A site made largely of β-strands poses a mixed chemical problem. Its nonpolar side chains need covering, while its exposed backbone groups and charges need partners to replace the water a binder pushes aside. Here that site lay on coenzyme PQQ synthesis protein D from Eubacteriales, and the binder was a helical miniprotein of 86 residues.

Target sequence, possibly a single domain of the protein: MNIKSVKIKEGYILRELGGEFCIFHESDSENGSLVGLPSVNETCVFLWDRLAKGADAQMLIEAVADKYGIEFEDAEYEVGEFLAKLIHGDVVIINK

Starting binder: PSEEEKERVAERVKKLLRRHFGGDARIFIGLVEENGDVLEGLKDFLRPVENKNYSDMAIFILRKLIKFYEEGDYEAIDKFIDEVNQ

Folding the sequences together gives this model.
Amino acid sequence: MNIKSVKIKEGYILRELGGEFCIFHESDSENGSLVGLPSVNETCVFLWDRLAKGADAQMLIEAVADKYGIEFEDAEYEVGEFLAKLIHGDVVIINK
Amino acid sequence: PSEEEKERVAERVKKLLRRHFGGDARIFIGLVEENGDVLEGLKDFLRPVENKNYSDMAIFILRKLIKFYEEGDYEAIDKFIDEVNQ
């Protein structure tokens, strides 16, 4: 994984709506703009919380590996998929 | 749920759809009147709006309402509307 830092862009929040976890910009509350992530699962919520508190990619991978009792390489894949979704949704600032 | 409860929830749904679909919500209201069935009205309303420039949130709301009505879970509909309106 070539990412040195990841930071959530200002104003993006995670909410549970209708039993699903959604990421949207808080300034769009009435018109509602779901930025790219209608299928956010429990692992994504776990990672979002840590990312919002300043965790880096290494810390996210270790947290996933510990939480699910899986190998570092498998956790790295899961974190990579999570970050790719956030990058695609333009929700994060990336530094390599 | 009682017929009074169903009508109360339907009015909340109409109000929510007016907020997110504007004037097009009149299409939904007409479809419910024609079908006599809110669920079928919702499903028929999805077709004309899904390919317009409505936000992902608006389409998400419509699809979730359809799902909750299919399940017959009126309590979930009330809760969902409350969540969206926060």

All structures and binding effects described here came from computer modelling, and none was measured.

At the start, binder helix 4 laid D56, M57, F60, K64 and F68 against the target, mainly around its L17, G18, E20 and L34. From helix 5, binder F80 and E83 met the target strand running from R15 into the loop at G18. Each step mutated the baseline, the best binder so far, and was compared with it.

The first step, E83V, sharply reduced predicted binding. In helix 5, E83 had packed on target L17, hydrogen-bonded through its own backbone to target R15, and reached the backbone of target G18 with its side chain. With valine, the binder could not be placed reliably. A short nonpolar side chain cannot make that G18 bond, which may explain the loss. E83 stayed.

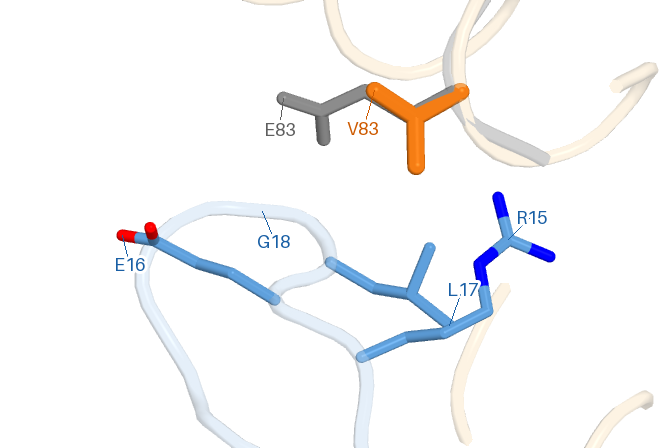
E83V overlaid on the earlier pose near target R15, L17 and G18, with the old side chain gray, the new one orange and target residues blue. The close-ups each come from a single predicted structure, whose polar contacts are dashed; a bond that most other predictions lack is treated as absent in the text.

With M57I and F80L together, predicted affinity increased greatly. M57 had touched target L17 and G32 through L34. In a shifted pose, I57 lay among target L17, C22, F24, L34, V35 and P38, while L80 kept target L17 but gave up G18. Binder D56 and F60 now reached target P38, and binder S55 hydrogen-bonded to the target's L34 backbone. Compact, branched isoleucine plausibly seated helix 4 better on this nonpolar patch, although neither mutation was tested alone. Both entered the baseline.

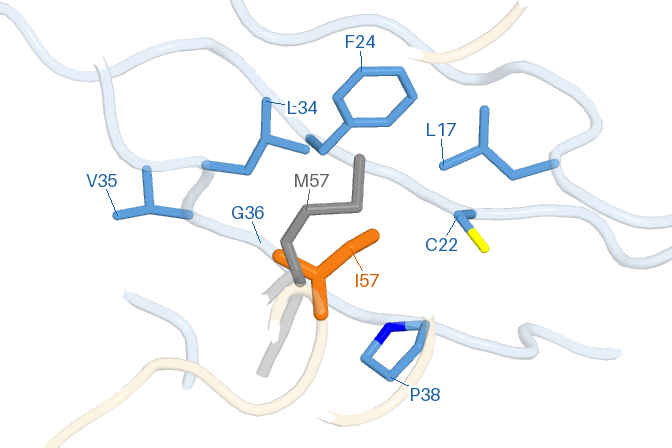
M57I among target L17, C22, F24, L34, V35 and P38, with the old binder overlaid on the new pose.

D56F with F60L was computed to be strongly unfavorable. Both positions in helix 4 had rested on target P38, and F60 also covered target L17, E20 and C22. The variant had no dependable pose. Added bulk at 56 and a lost ring at 60 could each have spoiled the fit, and the pair was dropped.

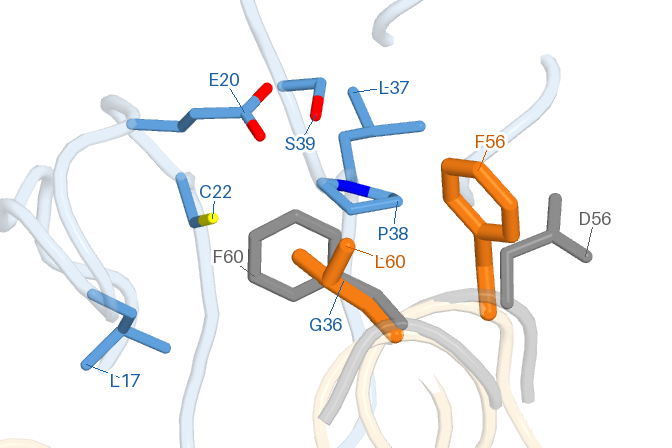
F60L and D56F on the earlier pose, near target L17, E20, C22 and P38.

Next came I57L and E83Q, and predicted affinity decreased steeply. Q83 preserved the glutamate's contacts, but L57 retained only target F24. The pose moved, breaking the bonds from binder H20 and S55 to the target backbone at G32 and L34, and parting binder D56 from target P38. This pointed toward position 57: leucine matches isoleucine in size but branches farther from the backbone. Neither mutation was kept.

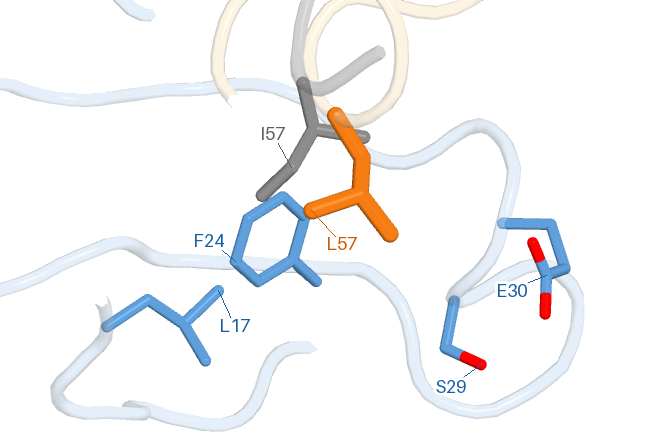
I57L near target L17, F24, S29 and E30, with the old binder overlaid on the new pose.

Combining R19Q with I57Y left predicted binding much reduced. Binder R19, in helix 1, had formed a salt bridge with target E26, whereas neutral glutamine found no lasting partner. Y57 touched just target L17 and F24, and a shifted pose again cost binder H20, S55 and D56 their contacts. The ring was probably too bulky for the space isoleucine filled, though the lost charge may have contributed. The baseline held.

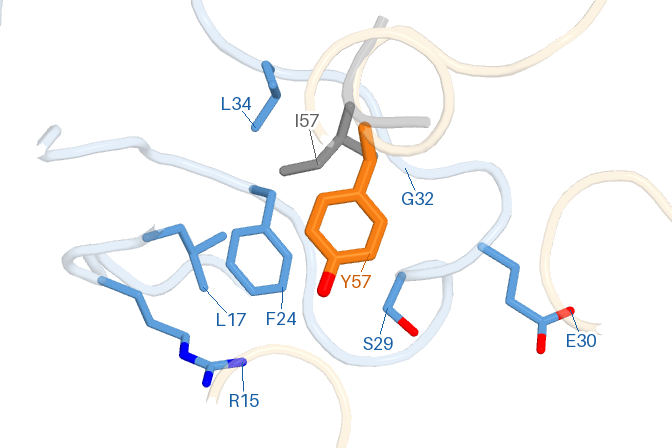
I57Y near target L17, F24, G32 and L34, with the old binder overlaid on the new pose.

When R19Q was paired with F68L, predicted affinity decreased. The salt bridge to target E26 vanished again, and L68 in helix 4 did not replace the phenylalanine's packing on target G18. Binder I57 and K64 also lost some packing. Glycine leaves its backbone open to a flat ring, which leucine may have been too short to imitate, but the two effects could not be separated. Both were discarded.

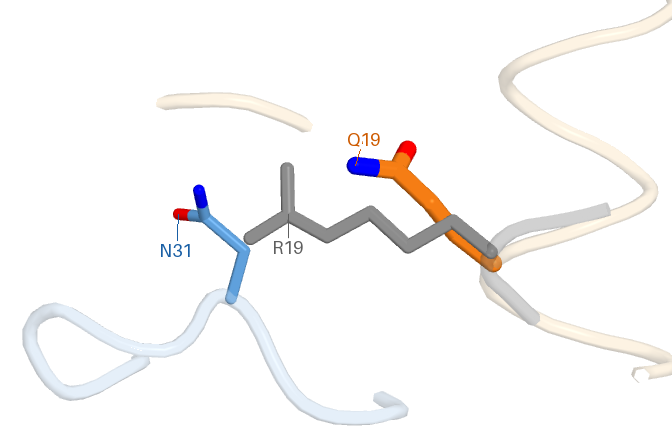
R19Q beside target N31.

The combination of R19L, F60M and L80Q was computed to be highly unfavorable. It removed the charge facing target E26, replaced the ring over target L17 and C22 with a flexible chain, and put a polar amide where L80 had packed on target L17. No reliable complex emerged, so the cause remained open and the baseline stood.

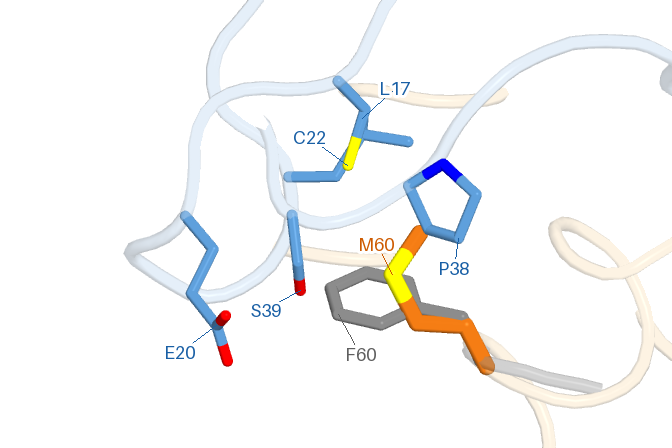
F60M on the earlier pose, near target L17, E20, C22 and P38.

After R19E, S55E and L80G, predicted binding was heavily reduced. The model found no convincing pose. Glutamate at 19 could have repelled target E26, the loop serine that bonded to the target's L34 backbone was gone, and glycine both removed packing on target L17 and risked loosening helix 5. None was carried forward.

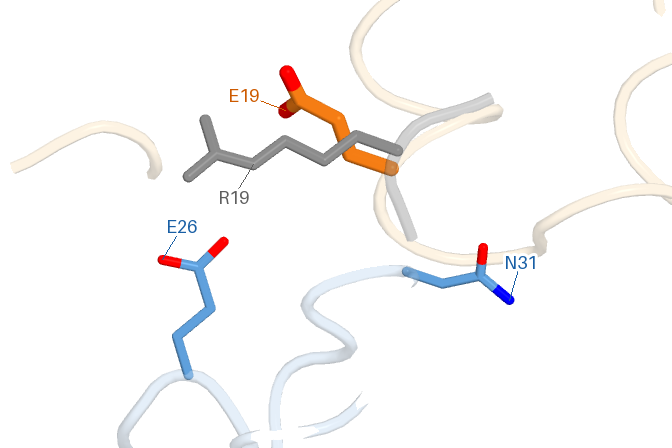
R19E on the earlier pose, near target E26 and N31.

H20Q on its own improved predicted binding. In helix 1, H20 had hydrogen-bonded to the backbone of target G32 and packed on target L34. Q20 instead bonded to the L34 backbone and packed on target S33, while binder R19 took over the G32 bond. Binder I57 gained target L37 but lost L17 and V35. The flexible amide apparently let the neighboring side chains share this stretch of backbone, and Q20 joined the baseline.

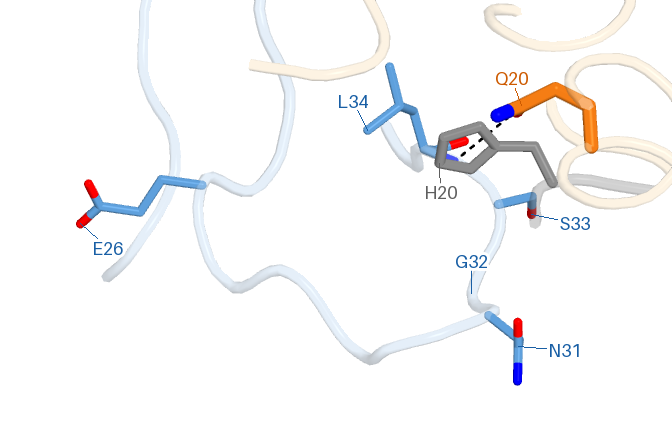
H20Q beside target G32, S33 and L34.

Predicted affinity under R19K and S55K decreased substantially. R19 and S55 had hydrogen-bonded to the target backbone at G32 and L34, respectively, but the lysines only grazed that region, and binder I57 lost target C22. A long, charged chain was probably a poor substitute for serine's small hydroxyl so close to the target. The pair was rejected.

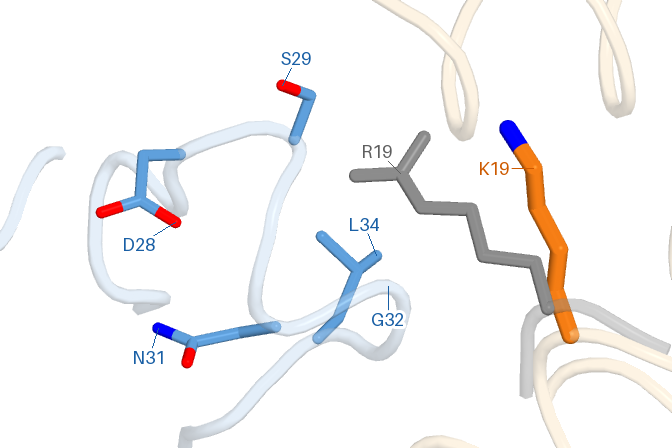
R19K near target D28, S29, N31, G32 and L34.

Y74L left predicted binding essentially unchanged. Neither residue at this helix 5 position made steady contact with the target, consistent with the lack of effect, although binder R19 picked up packing on target N31. The baseline kept tyrosine.

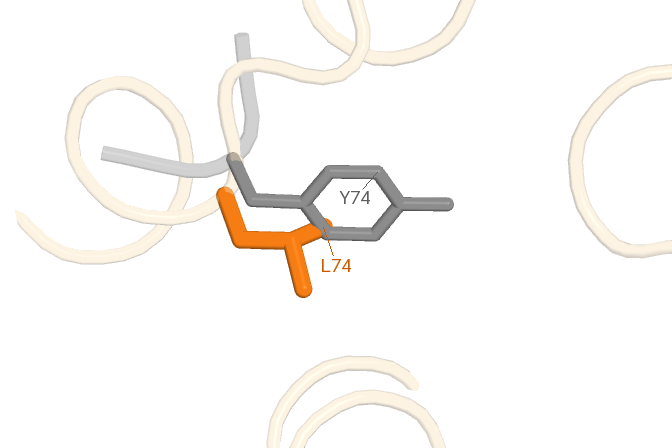
Y74L, with no target residue near enough to draw.

For K64E with L80H, the computed effect was very unfavorable. K64 in helix 4 had formed a salt bridge with target E20 and a hydrogen bond to the target's G18 backbone. Glutamate would set acid against acid and could not donate that bond, while histidine brought polarity to target L17. Either might explain why no trustworthy pose was found. Both were dropped.

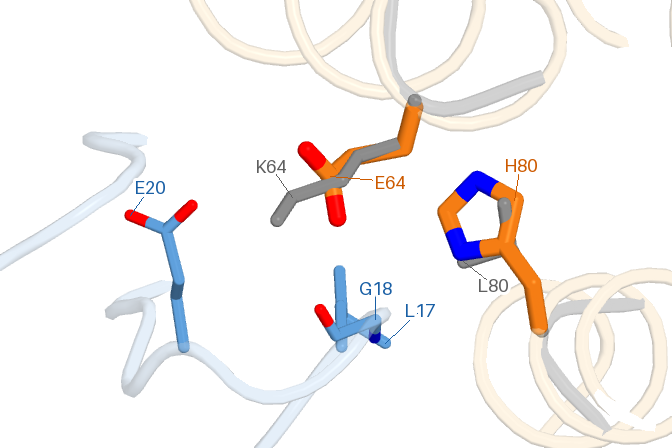
K64E and L80H on the earlier pose, near target L17, G18 and E20.

Taken alone, F60L reduced predicted binding. Phenylalanine had spanned target L17, E20, C22 and P38, whereas leucine lost L17 and only brushed the others and S39. Binder I57 also lost target C22, and binder E83 its bond to target R15. Being nonpolar was not enough here: the ring's breadth seemed to support neighboring contacts too. F60 remained.

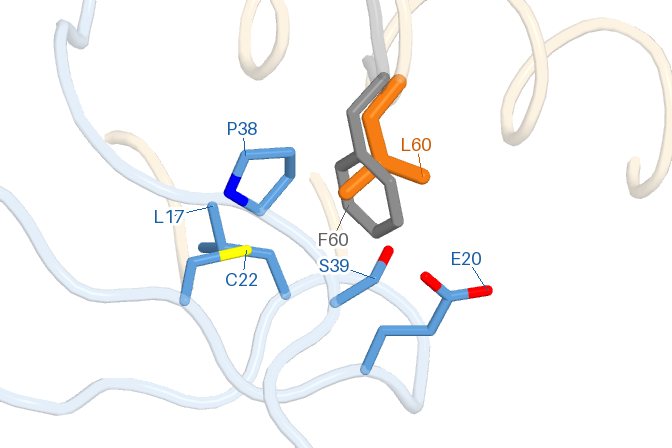
F60L near target L17, E20, C22, P38 and S39.

Introducing S55W, D56F and F60H made predicted affinity decrease sharply. The binder had no credible placement. Large rings replaced the small residues facing the target's L34 backbone and P38, and a smaller, more polar ring replaced F60. Crowding and poorer nonpolar cover were both plausible causes, and the baseline was retained.

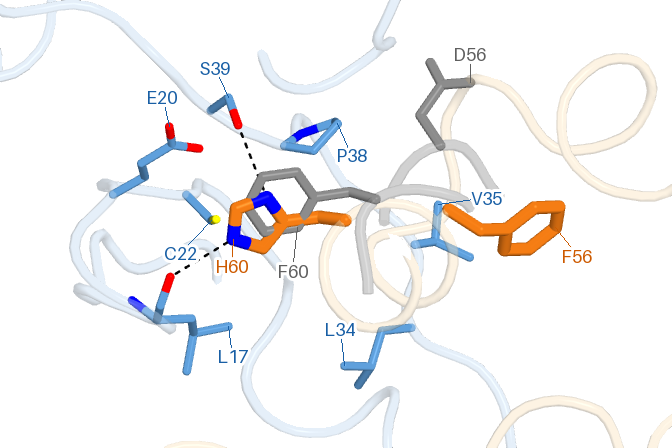
F60H and D56F near target L17, C22, L34, V35 and P38.

With R19K alone, predicted binding was about the same. Lysine packed on target G32 where arginine had hydrogen-bonded to its backbone, so that bond appeared dispensable. This also suggested that S55K, alone or in combination, had driven the earlier loss with R19K. Arginine stayed.

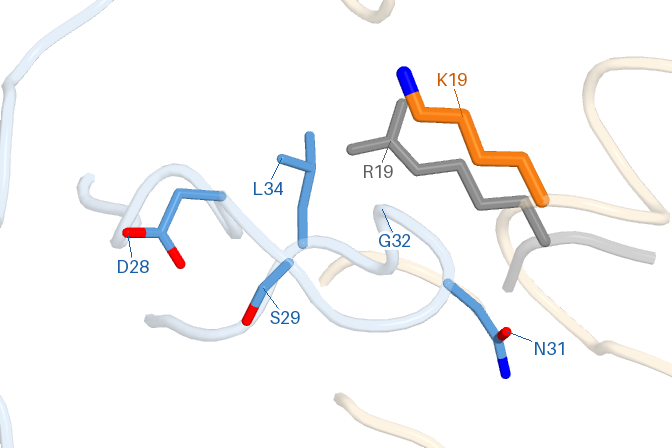
R19K beside target N31, G32 and L34.

Together, E7K, K14E and I29V were computed to be favorable. Positions 7 and 14 in helix 1 and 29 in helix 2 had no steady target contact before or after. Binder S55 gained packing on target V35, but the contacts did not reveal how the mutations helped or which mattered. All three passed into the baseline.

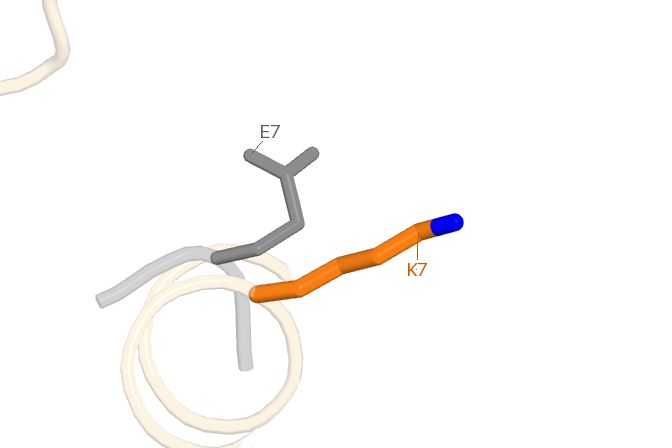
E7K, with no target residue close enough to show.

E83L greatly reduced predicted binding. As with valine, the model could not settle on a pose. Leucine offered more nonpolar surface for target L17 but nothing to bond with the target's G18 backbone, again suggesting a need for a polar tip. It was not adopted.

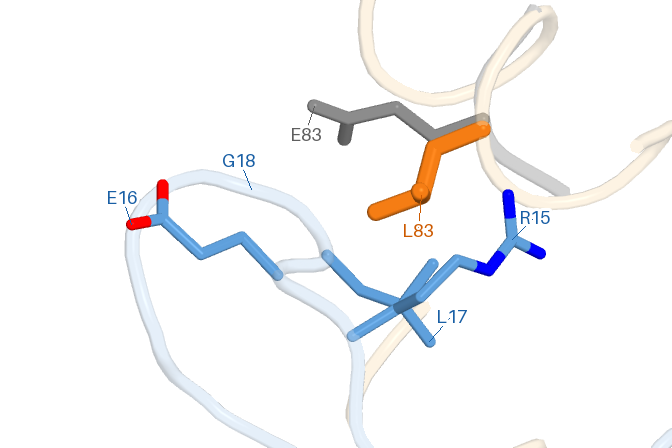
E83L on the earlier pose, near target R15, E16, L17 and G18.

On making E83N, predicted affinity decreased by a wide margin. N83 kept the backbone bond to target R15, but bonded to the backbone of target E16 in place of G18 and no longer packed on target L17. Since the longer glutamine had preserved those contacts, reach probably mattered as well as polarity. Glutamate was kept.

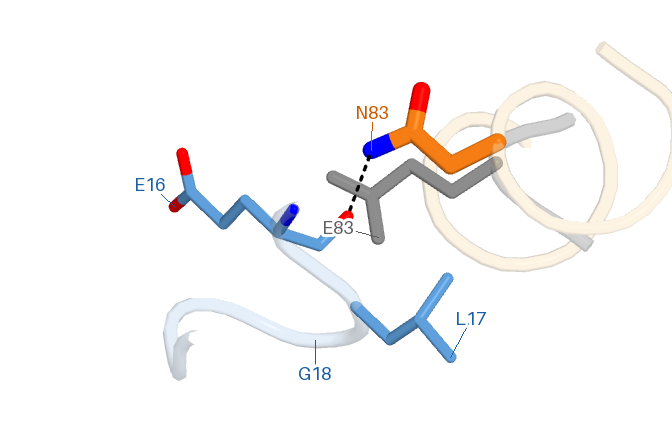
E83N beside target E16, L17 and G18.

The best design overall carried E7K, K14E, H20Q, I29V, M57I and F80L. Its predicted binding was greatly improved over the start, with a confidently modelled interface.

Final binder: PSEEEKKRVAERVEKLLRRQFGGDARIFVGLVEENGDVLEGLKDFLRPVENKNYSDIAIFILRKLIKFYEEGDYEAIDKLIDEVNQ

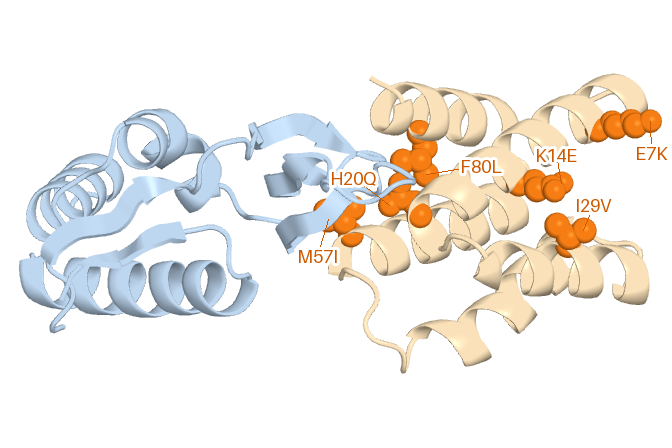
The final complex, with the target pale blue, the binder pale orange and side chains that differ from the start as orange spheres.

For this target, the predictions favored a closely fitted nonpolar center. Binder I57 covered target L17, C22, F24, L34 and G36 through P38, with the broad ring of F60 alongside. Binder L80 and V84 added packing on target L17 and L34, respectively, and F68 lay over target G18.

Around that center, they favored polar side chains of the right length: binder E83 reaching the target's G18 backbone, Q20 its L34 backbone, and small S55, in the final model, its G36 backbone. Positive K64 and R19 faced target E20 and E26, with lysine tolerated at 19, while binder Q86 bonded to target R15.

The clearest things to avoid were nonpolar or shortened residues at binder position 83 and leucine at 60. Designs with leucine or tyrosine at 57, bulk at 55 or 56, a reversed or missing charge at 19, an acid at 64, leucine at 68, or a polar residue or glycine at 80 were also disfavored, though those mutations were only seen in combination.